The starting design was a 71-residue helical minibinder, docked through its second and third helices against a rhodanese-like domain-containing protein from Dehalococcoidia.

Target sequence: MDNYDIPKITSKELKEALDAGKEFVIIDNRPPAQYREEHIPGAINIHLNTTGDPFERQLTFMSLPADKPVVVYCDCSDESGSLQMASEIRNYRYEIKDVSALILGISQWKGLGYPVAQSES

Starting binder: DRFHLSEEFSQWAIRNMSLEQMKAFLWEEVLISRAHEFRTGDEAEFRRYALELLDLYRRHRAYMAEQARRQ

Predicted structure:
């Protein structure tokens, strides 16, 4: 299984699927402060912590539902962080077949005028 | 619920387990609850319990960090 084969989807594709009633596990892999300030509605925060605790990340992946597609997003950069996390999820949870990265992350989502949510501080 | 962590046990575990013991305990609980989920189909119970296990892990790390600072 090749980690480099993680598919990418656009914000428009995700929004259309959500509007059609499809359910996703949406993962915001940005730092918690950025997630609390704004995130795609319904997203959960799983950060690739710079201090690195792979056991915490592994344990968190075990909590993910097995019956929903997973989309990981980050900032507007090159998707490298979201691709890395998507690869980890697919490797750990091989039964979750639909794991993808969101092209240009939350920046494209916002640029298309789609709504964002906040967490209370 | 068959899979839950009492606060009494959680406090004992936080104060008494090493990091290695905590990781071993948590992973075993994941495997046991996963096997039960496979038999019953109750994914919601499994995911809820996994979040309880994650919370215990985070609390243990915080406790260990606090103990290290007090050295």
């Amino acid at each position: 299984m090749d980690n480099y084969d993680i598919p990418k989807i656009t914000s428009k594709e995700l929004k259309e699927a959500l509007d059609a009633g499809k359910e996703f596990v949406i993962i915001d892999n940005r730092p918690p402060a950025q997630y609390r300030e704004e995130h795609i509605p319904g997203a959960i925060n799983i950060h690739l912590n710079t201090t690195g605790d792979p056991f915490e990340r592994q344990l968190t992946f075990m909590s993910l539902p097995a019956d929903k597609p997973v989309v990981v997003y980050c900032d507007c950069s090159d998707e490298s962080g979201s691709l890395q996390m998507a690869s980890e999820i697919r490797n750990y949870r091989y039964e979750i077949k639909d794991v993808s990265a969101l092209i240009l992350g939350i920046s494209q989502w916002k640029g298309l005028g789609y709504p964002v949510a906040q967490s209370e501080s | 619920d068959r899979f839950h962590l009492s606060e009494e046990f959680s406090q004992w575990a936080i104060r008494n387990m090493s990091l290695e013991q905590m990781k071993a305990f948590l992973w075993e609980e994941v495997l046991i609850s996963r096997a039960h989920e496979f038999r019953t189909g109750d994914e919601a119970e499994f995911r809820r319990y996994a979040l309880e296990l994650l919370d215990l892990y985070r609390r243990h790390r915080a406790y260990m960090a606090e103990q290290a600072r007090r050295q």

The binder lay along a target helix bearing F55, L59 and M62, with charged residues at either end of that hydrophobic strip. All structures here, and all verdicts on whether binding rose, fell or held, came from computation rather than measurement.

The first mutant was R34→E. The binder's R34 formed a salt bridge with target E95 but also sat near the like-charged R93. Predicted affinity showed no real departure from the running best, at that point the starting design. E34 made no lasting contact, so losing an attraction and a repulsion together may have evened out.

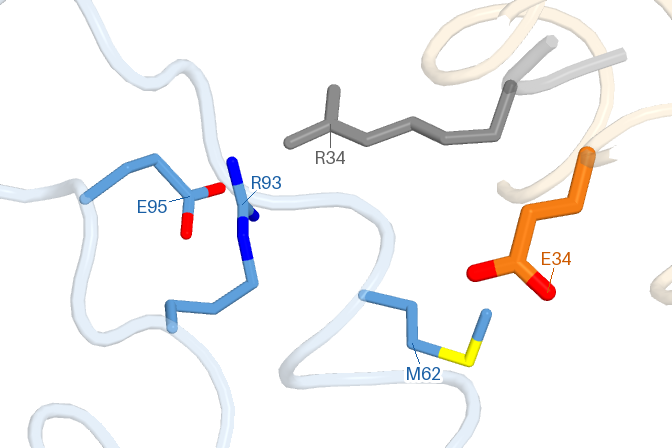
R34→E beside target M62, R93 and E95, with the old side chain gray, the new one orange and target residues blue. Here and below, any dashes link polar atoms that lie close in one sampled model; a bond that most other predictions lack is treated as absent in the text.

K23→S shortened a helix 2 lysine that rested against target F55. The edit was predicted to weaken binding, and the mutant could not be placed reliably on the target. Serine probably lacked the reach to cover the ring.

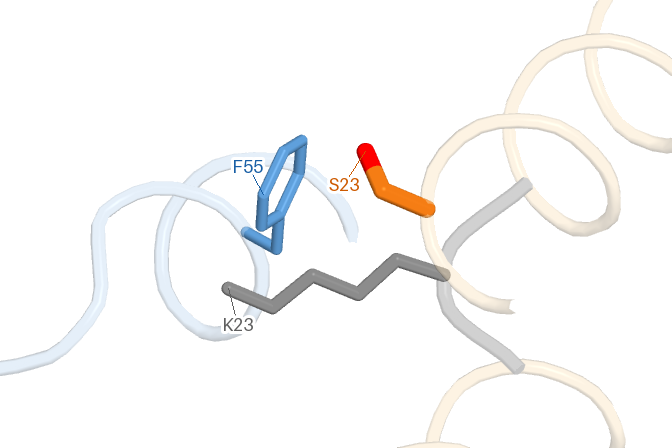
K23→S beside target F55.

V30→I + L51→E changed a valine touching target M62 and a leucine that only grazed S63. With these edits, the modelled binder held the target about as firmly. I30 reached L59 as well as M62, while E51 found no steady partner. A gain and a loss could have cancelled, or neither mattered much.

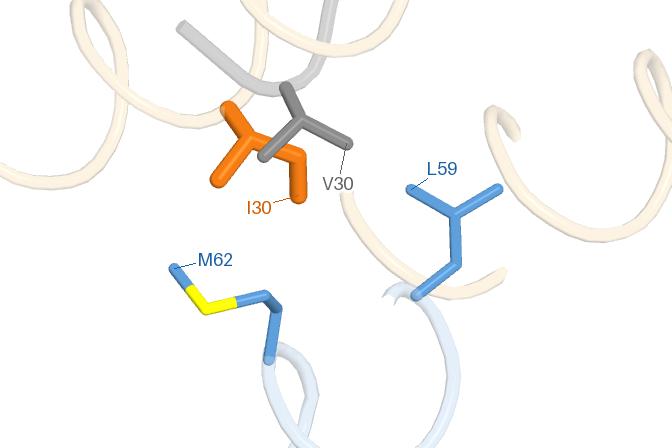
V30→I with target L59 and M62.

K23→F put an aromatic ring in place of the lysine on target F55. It was computed to be unfavorable for binding, and no dependable pose emerged. With serine also falling short, the position seemed to prefer lysine's long, flexible chain, its charge, or both.

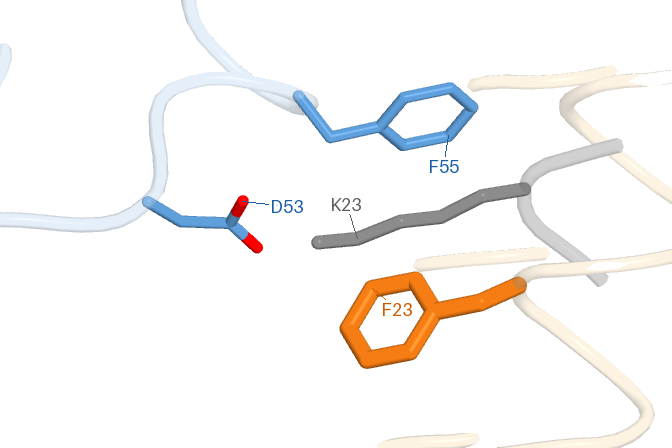
K23→F near target D53 and F55.

W27→F trimmed the tryptophan lying against target M62. Grafting it onto the running best loosened the predicted grip and left the docking uncertain. The smaller ring may have filled that space less completely.

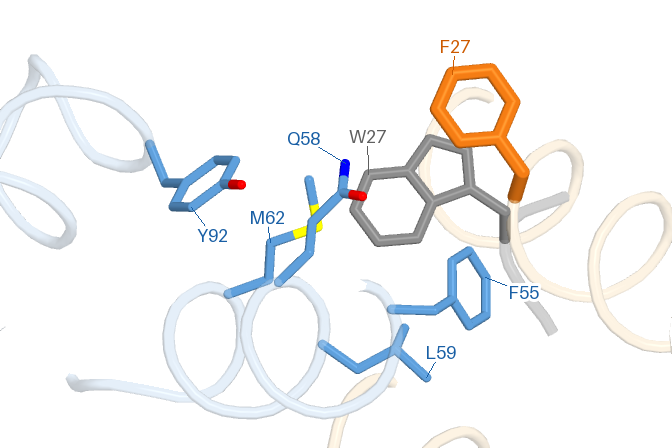
W27→F among target F55, Q58, L59, M62 and Y92.

L26→M + R58→L replaced a leucine on target F55 and an arginine that lay along E56 and paired with its charge. Predicted affinity declined from the running best, with no trustworthy pose to inspect. Leucine cannot form that salt bridge, a plausible cost, but the two edits could not be separated.

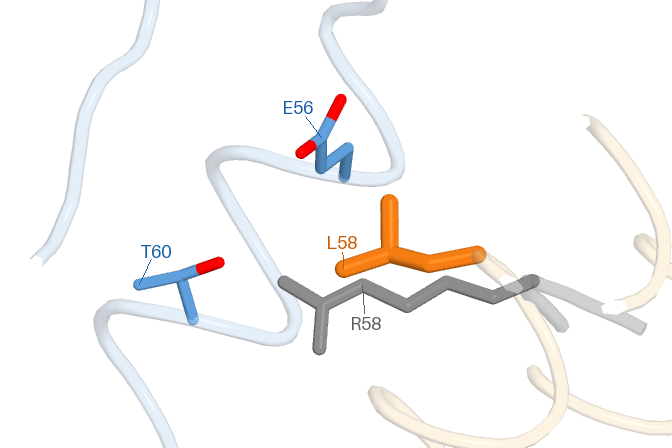
R58→L near target E56 and T60.

V30→F brought a much larger side chain to the valine's spot on target M62. Computed binding was essentially unchanged. F30 touched L59 and M62, but on helix 3, F46 lost M62, R47 lost its packing against S63, and L54 lost T60. The added bulk apparently traded one set of contacts for another.

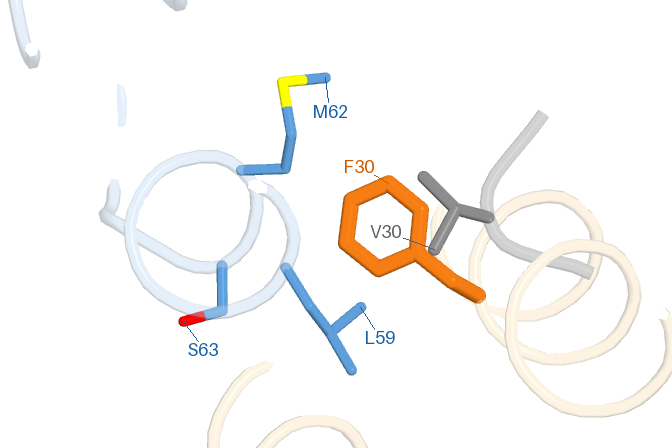
V30→F with target L59, M62 and S63.

L26→F enlarged the leucine touching target F55. With this edit, the binder was expected to hold the target less firmly, and its placement became unclear. A rigid ring may not have fitted where leucine did.

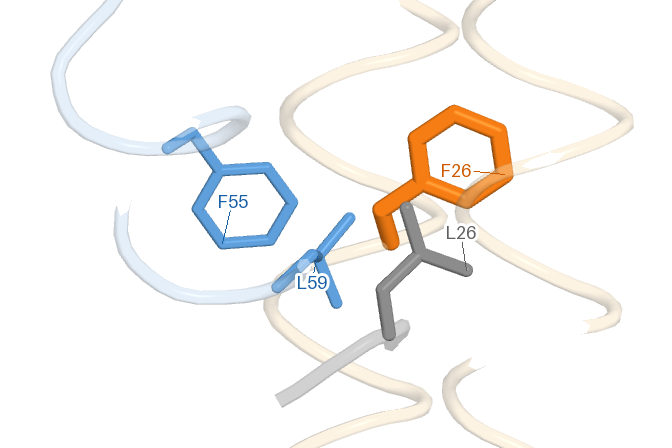
L26→F beside target F55 and L59.

Y57→M removed a helix 3 tyrosine that hydrogen-bonded to target D53 and nestled against D53, F55, E56 and L59. The prediction was unfavorable for binding, with no well-defined complex. Methionine offers neither the broad ring nor the hydroxyl, and either loss could have mattered.

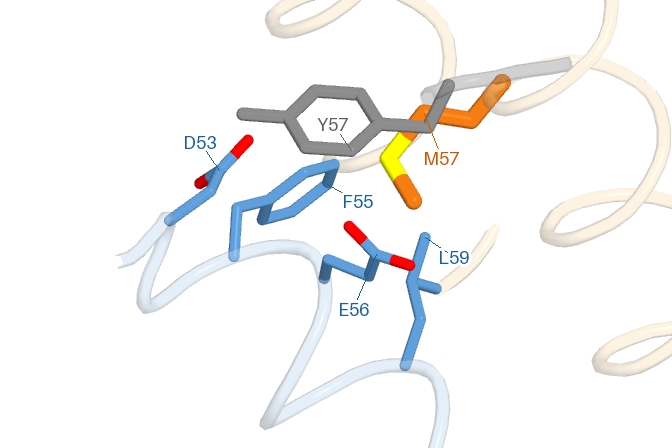
Y57→M among target D53, F55, E56 and L59.

R34→Y + R58→Y replaced the arginines bridging to target E95 and E56. Grafting the pair onto the running best loosened its modelled grip, and no convincing pose was found. Since R34 had tolerated glutamate, suspicion fell on losing R58, though tyrosine at 34 could have caused its own trouble.

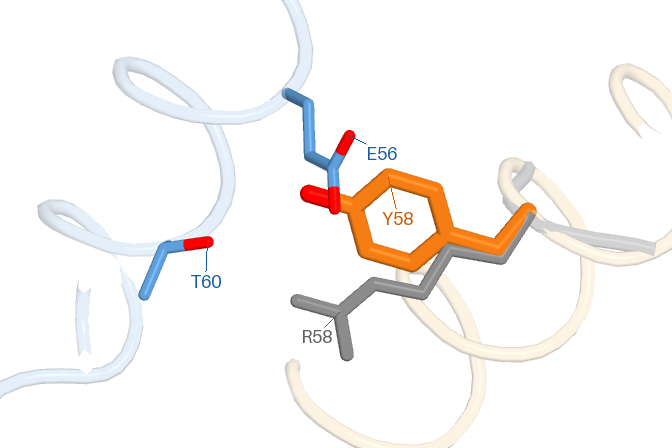
R58→Y near target E56 and T60, with the mutant laid onto the earlier design's pose.

E43→N neutralized a helix 3 glutamate sitting close to the target's acidic D67. Predicted affinity improved over the running best, and the edit was carried forward. N43 lightly brushed L64, P65, A66 and R93, while binder R34 picked up M62 and R61 stopped packing against D53. Relief of repulsion may have helped in this setting, although R34→E had also ended the D67 encounter without a gain.

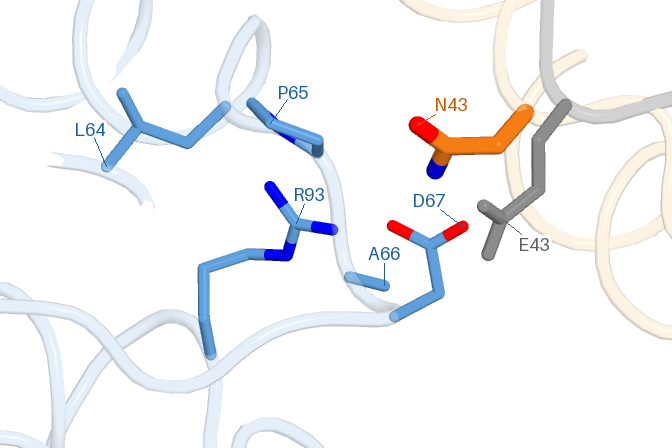
E43→N with target L64, P65, A66, D67 and R93.

E37→Y changed a helix 2 glutamate that had no consistent target contact. It was predicted to strengthen binding and joined N43 in the running best. Y37 lay against target E95, and the neighboring binder residue F38 now met Y94, while R34 left both R93 and E95. Replacing an acid with a ring probably let this end of the helix settle against the loop carrying E95.

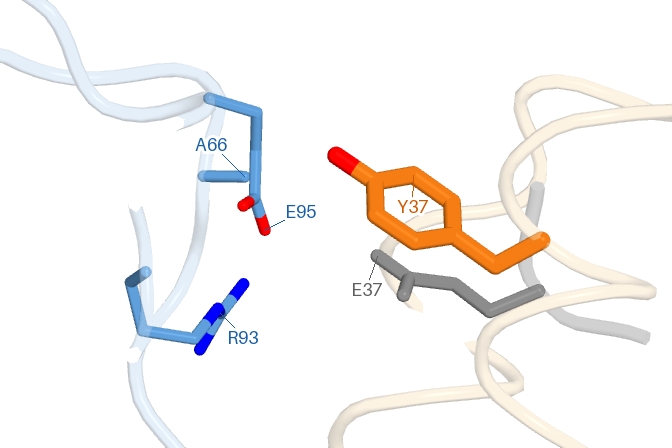
E37→Y near target A66, R93 and E95.

E29→Q + N43→E neutralized a glutamate with no steady target partner and restored the original residue at 43. By then, N43 touched target P65 and A66 and hydrogen-bonded to the A66 backbone. With these edits, the modelled binder held the target far more firmly, and this became the running best.

E43 kept the backbone bond and added a salt bridge to R93, a partner it had lacked at the start. Q29 still made no steady contact. Elsewhere, binder K23 paired with D53, while Y57 lost its packing there and R61 its salt bridge. With Y37 present, glutamate may have been better placed to reach R93, but Q29 could have contributed indirectly, and neither edit was tested alone.

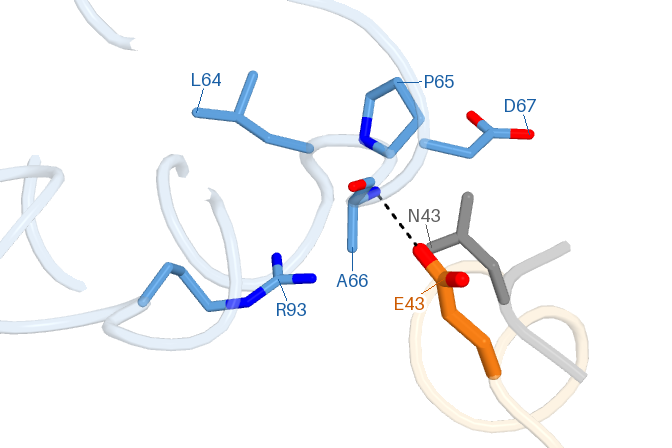
N43→E with target L64, P65, A66, D67 and R93.

E43→V swapped out the glutamate now engaging target A66 and R93. It was computed to be strongly unfavorable for binding. V43 had no lasting contact and the pose shifted, with binder K23 losing D53 and W27 losing F55 and Y92, despite a few new contacts elsewhere. Valine's side chain can form neither a hydrogen bond nor a salt bridge, which suggested that a polar residue here anchored the pose.

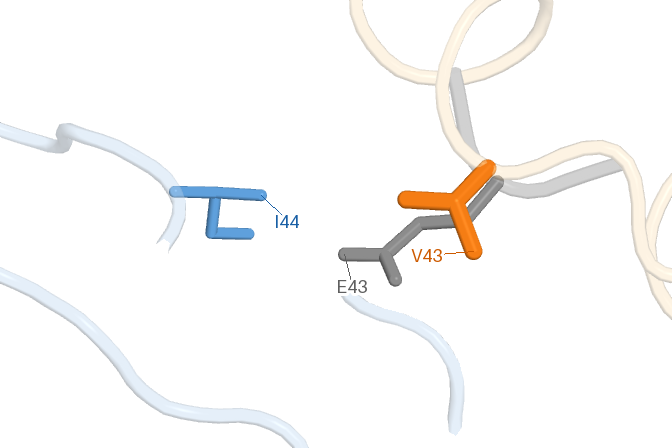
E43→V near target I44, with the old binder laid onto the new pose.

S10→K + A50→V changed a helix 1 serine with no regular target contact and an alanine tucked against target M62 and S63. Grafting them onto the running best loosened the predicted grip. K10 found no partner and V50 kept alanine's neighbors. Some packing was gained elsewhere, but the K23 bridge to D53 and the L54 contact with T60 disappeared. Valine may have crowded a snug spot, though K10 could not be ruled out.

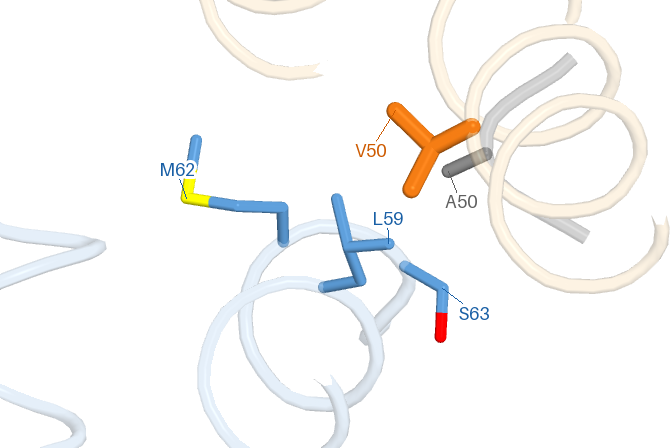
A50→V with target L59, M62 and S63.

R47→K + R61→E altered two arginines. R47 hydrogen-bonded to the target's S63 backbone and stretched along S63, L64 and P65, whereas R61 no longer had a steady partner. Predicted affinity declined sharply from the running best, and the pose became unreliable. Lysine may have been a poor substitute for arginine's flat, bonding tip, or E61 may have been repelled by target D53 and E56.

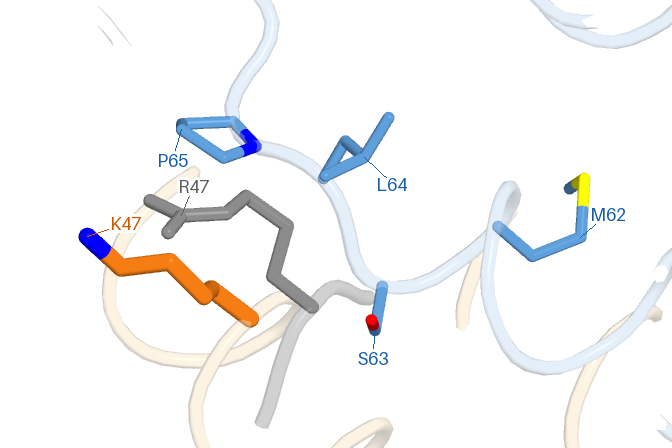
R47→K along target M62, S63, L64 and P65.

F46→L shrank a phenylalanine resting on target M62. The edit weakened computed binding. L46 no longer held that contact, binder E43 lost its bridge to R93, and R34 returned to R93 and E95. The ring probably both covered M62 and helped position E43.

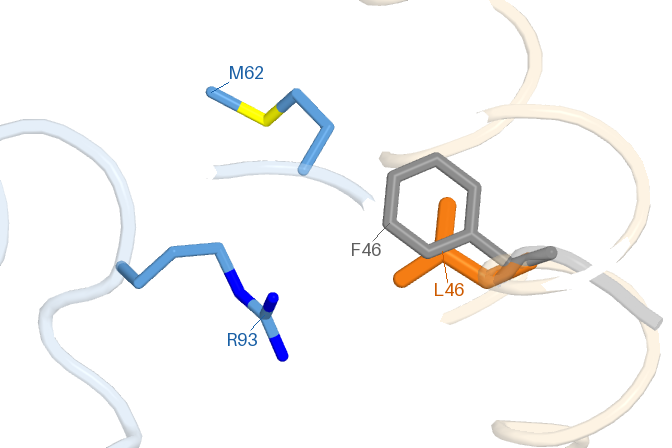
F46→L beside target M62 and R93.

The best design overall came from the E29→Q + N43→E mutant. With position 43 back to glutamate, it differed from the start only by E29→Q + E37→Y, yet it was predicted to bind far better, with a confidently modelled interface.

Final binder: DRFHLSEEFSQWAIRNMSLEQMKAFLWEQVLISRAHYFRTGDEAEFRRYALELLDLYRRHRAYMAEQARRQ

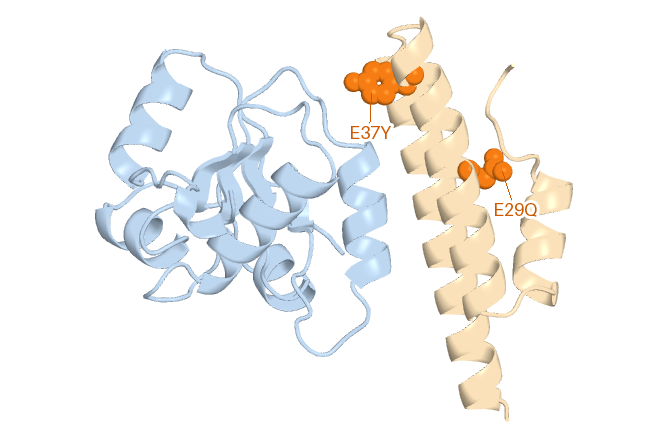
The whole final complex, with the target pale blue, the binder pale orange and side chains that differ from the start as orange spheres.

For this target, the predictions favored a well-fitted hydrophobic center with polar anchors at both ends. Binder L26, W27 and Y57 covered target F55, L54 and Y57 met L59, and V30, F46 and A50 surrounded M62. Positions 27, 46 and 57 preferred their original large rings, 26 preferred leucine to phenylalanine, and 30 accepted larger hydrophobic residues without benefit.

At the target's acidic end, the predictions favored lysine at 23 for D53 and probably arginine at 58 for E56. At the other end, they favored tyrosine at 37, which finished hydrogen-bonded to E95, and a polar residue at 43, with glutamate reaching A66 and R93 in the best design. Keeping Q29, R47 and A50 looked prudent, though they were only tested in paired edits. The changes to avoid were shrinking the interface aromatics, forcing rings into 23 or 26, shortening K23, and putting a small hydrophobic residue at 43.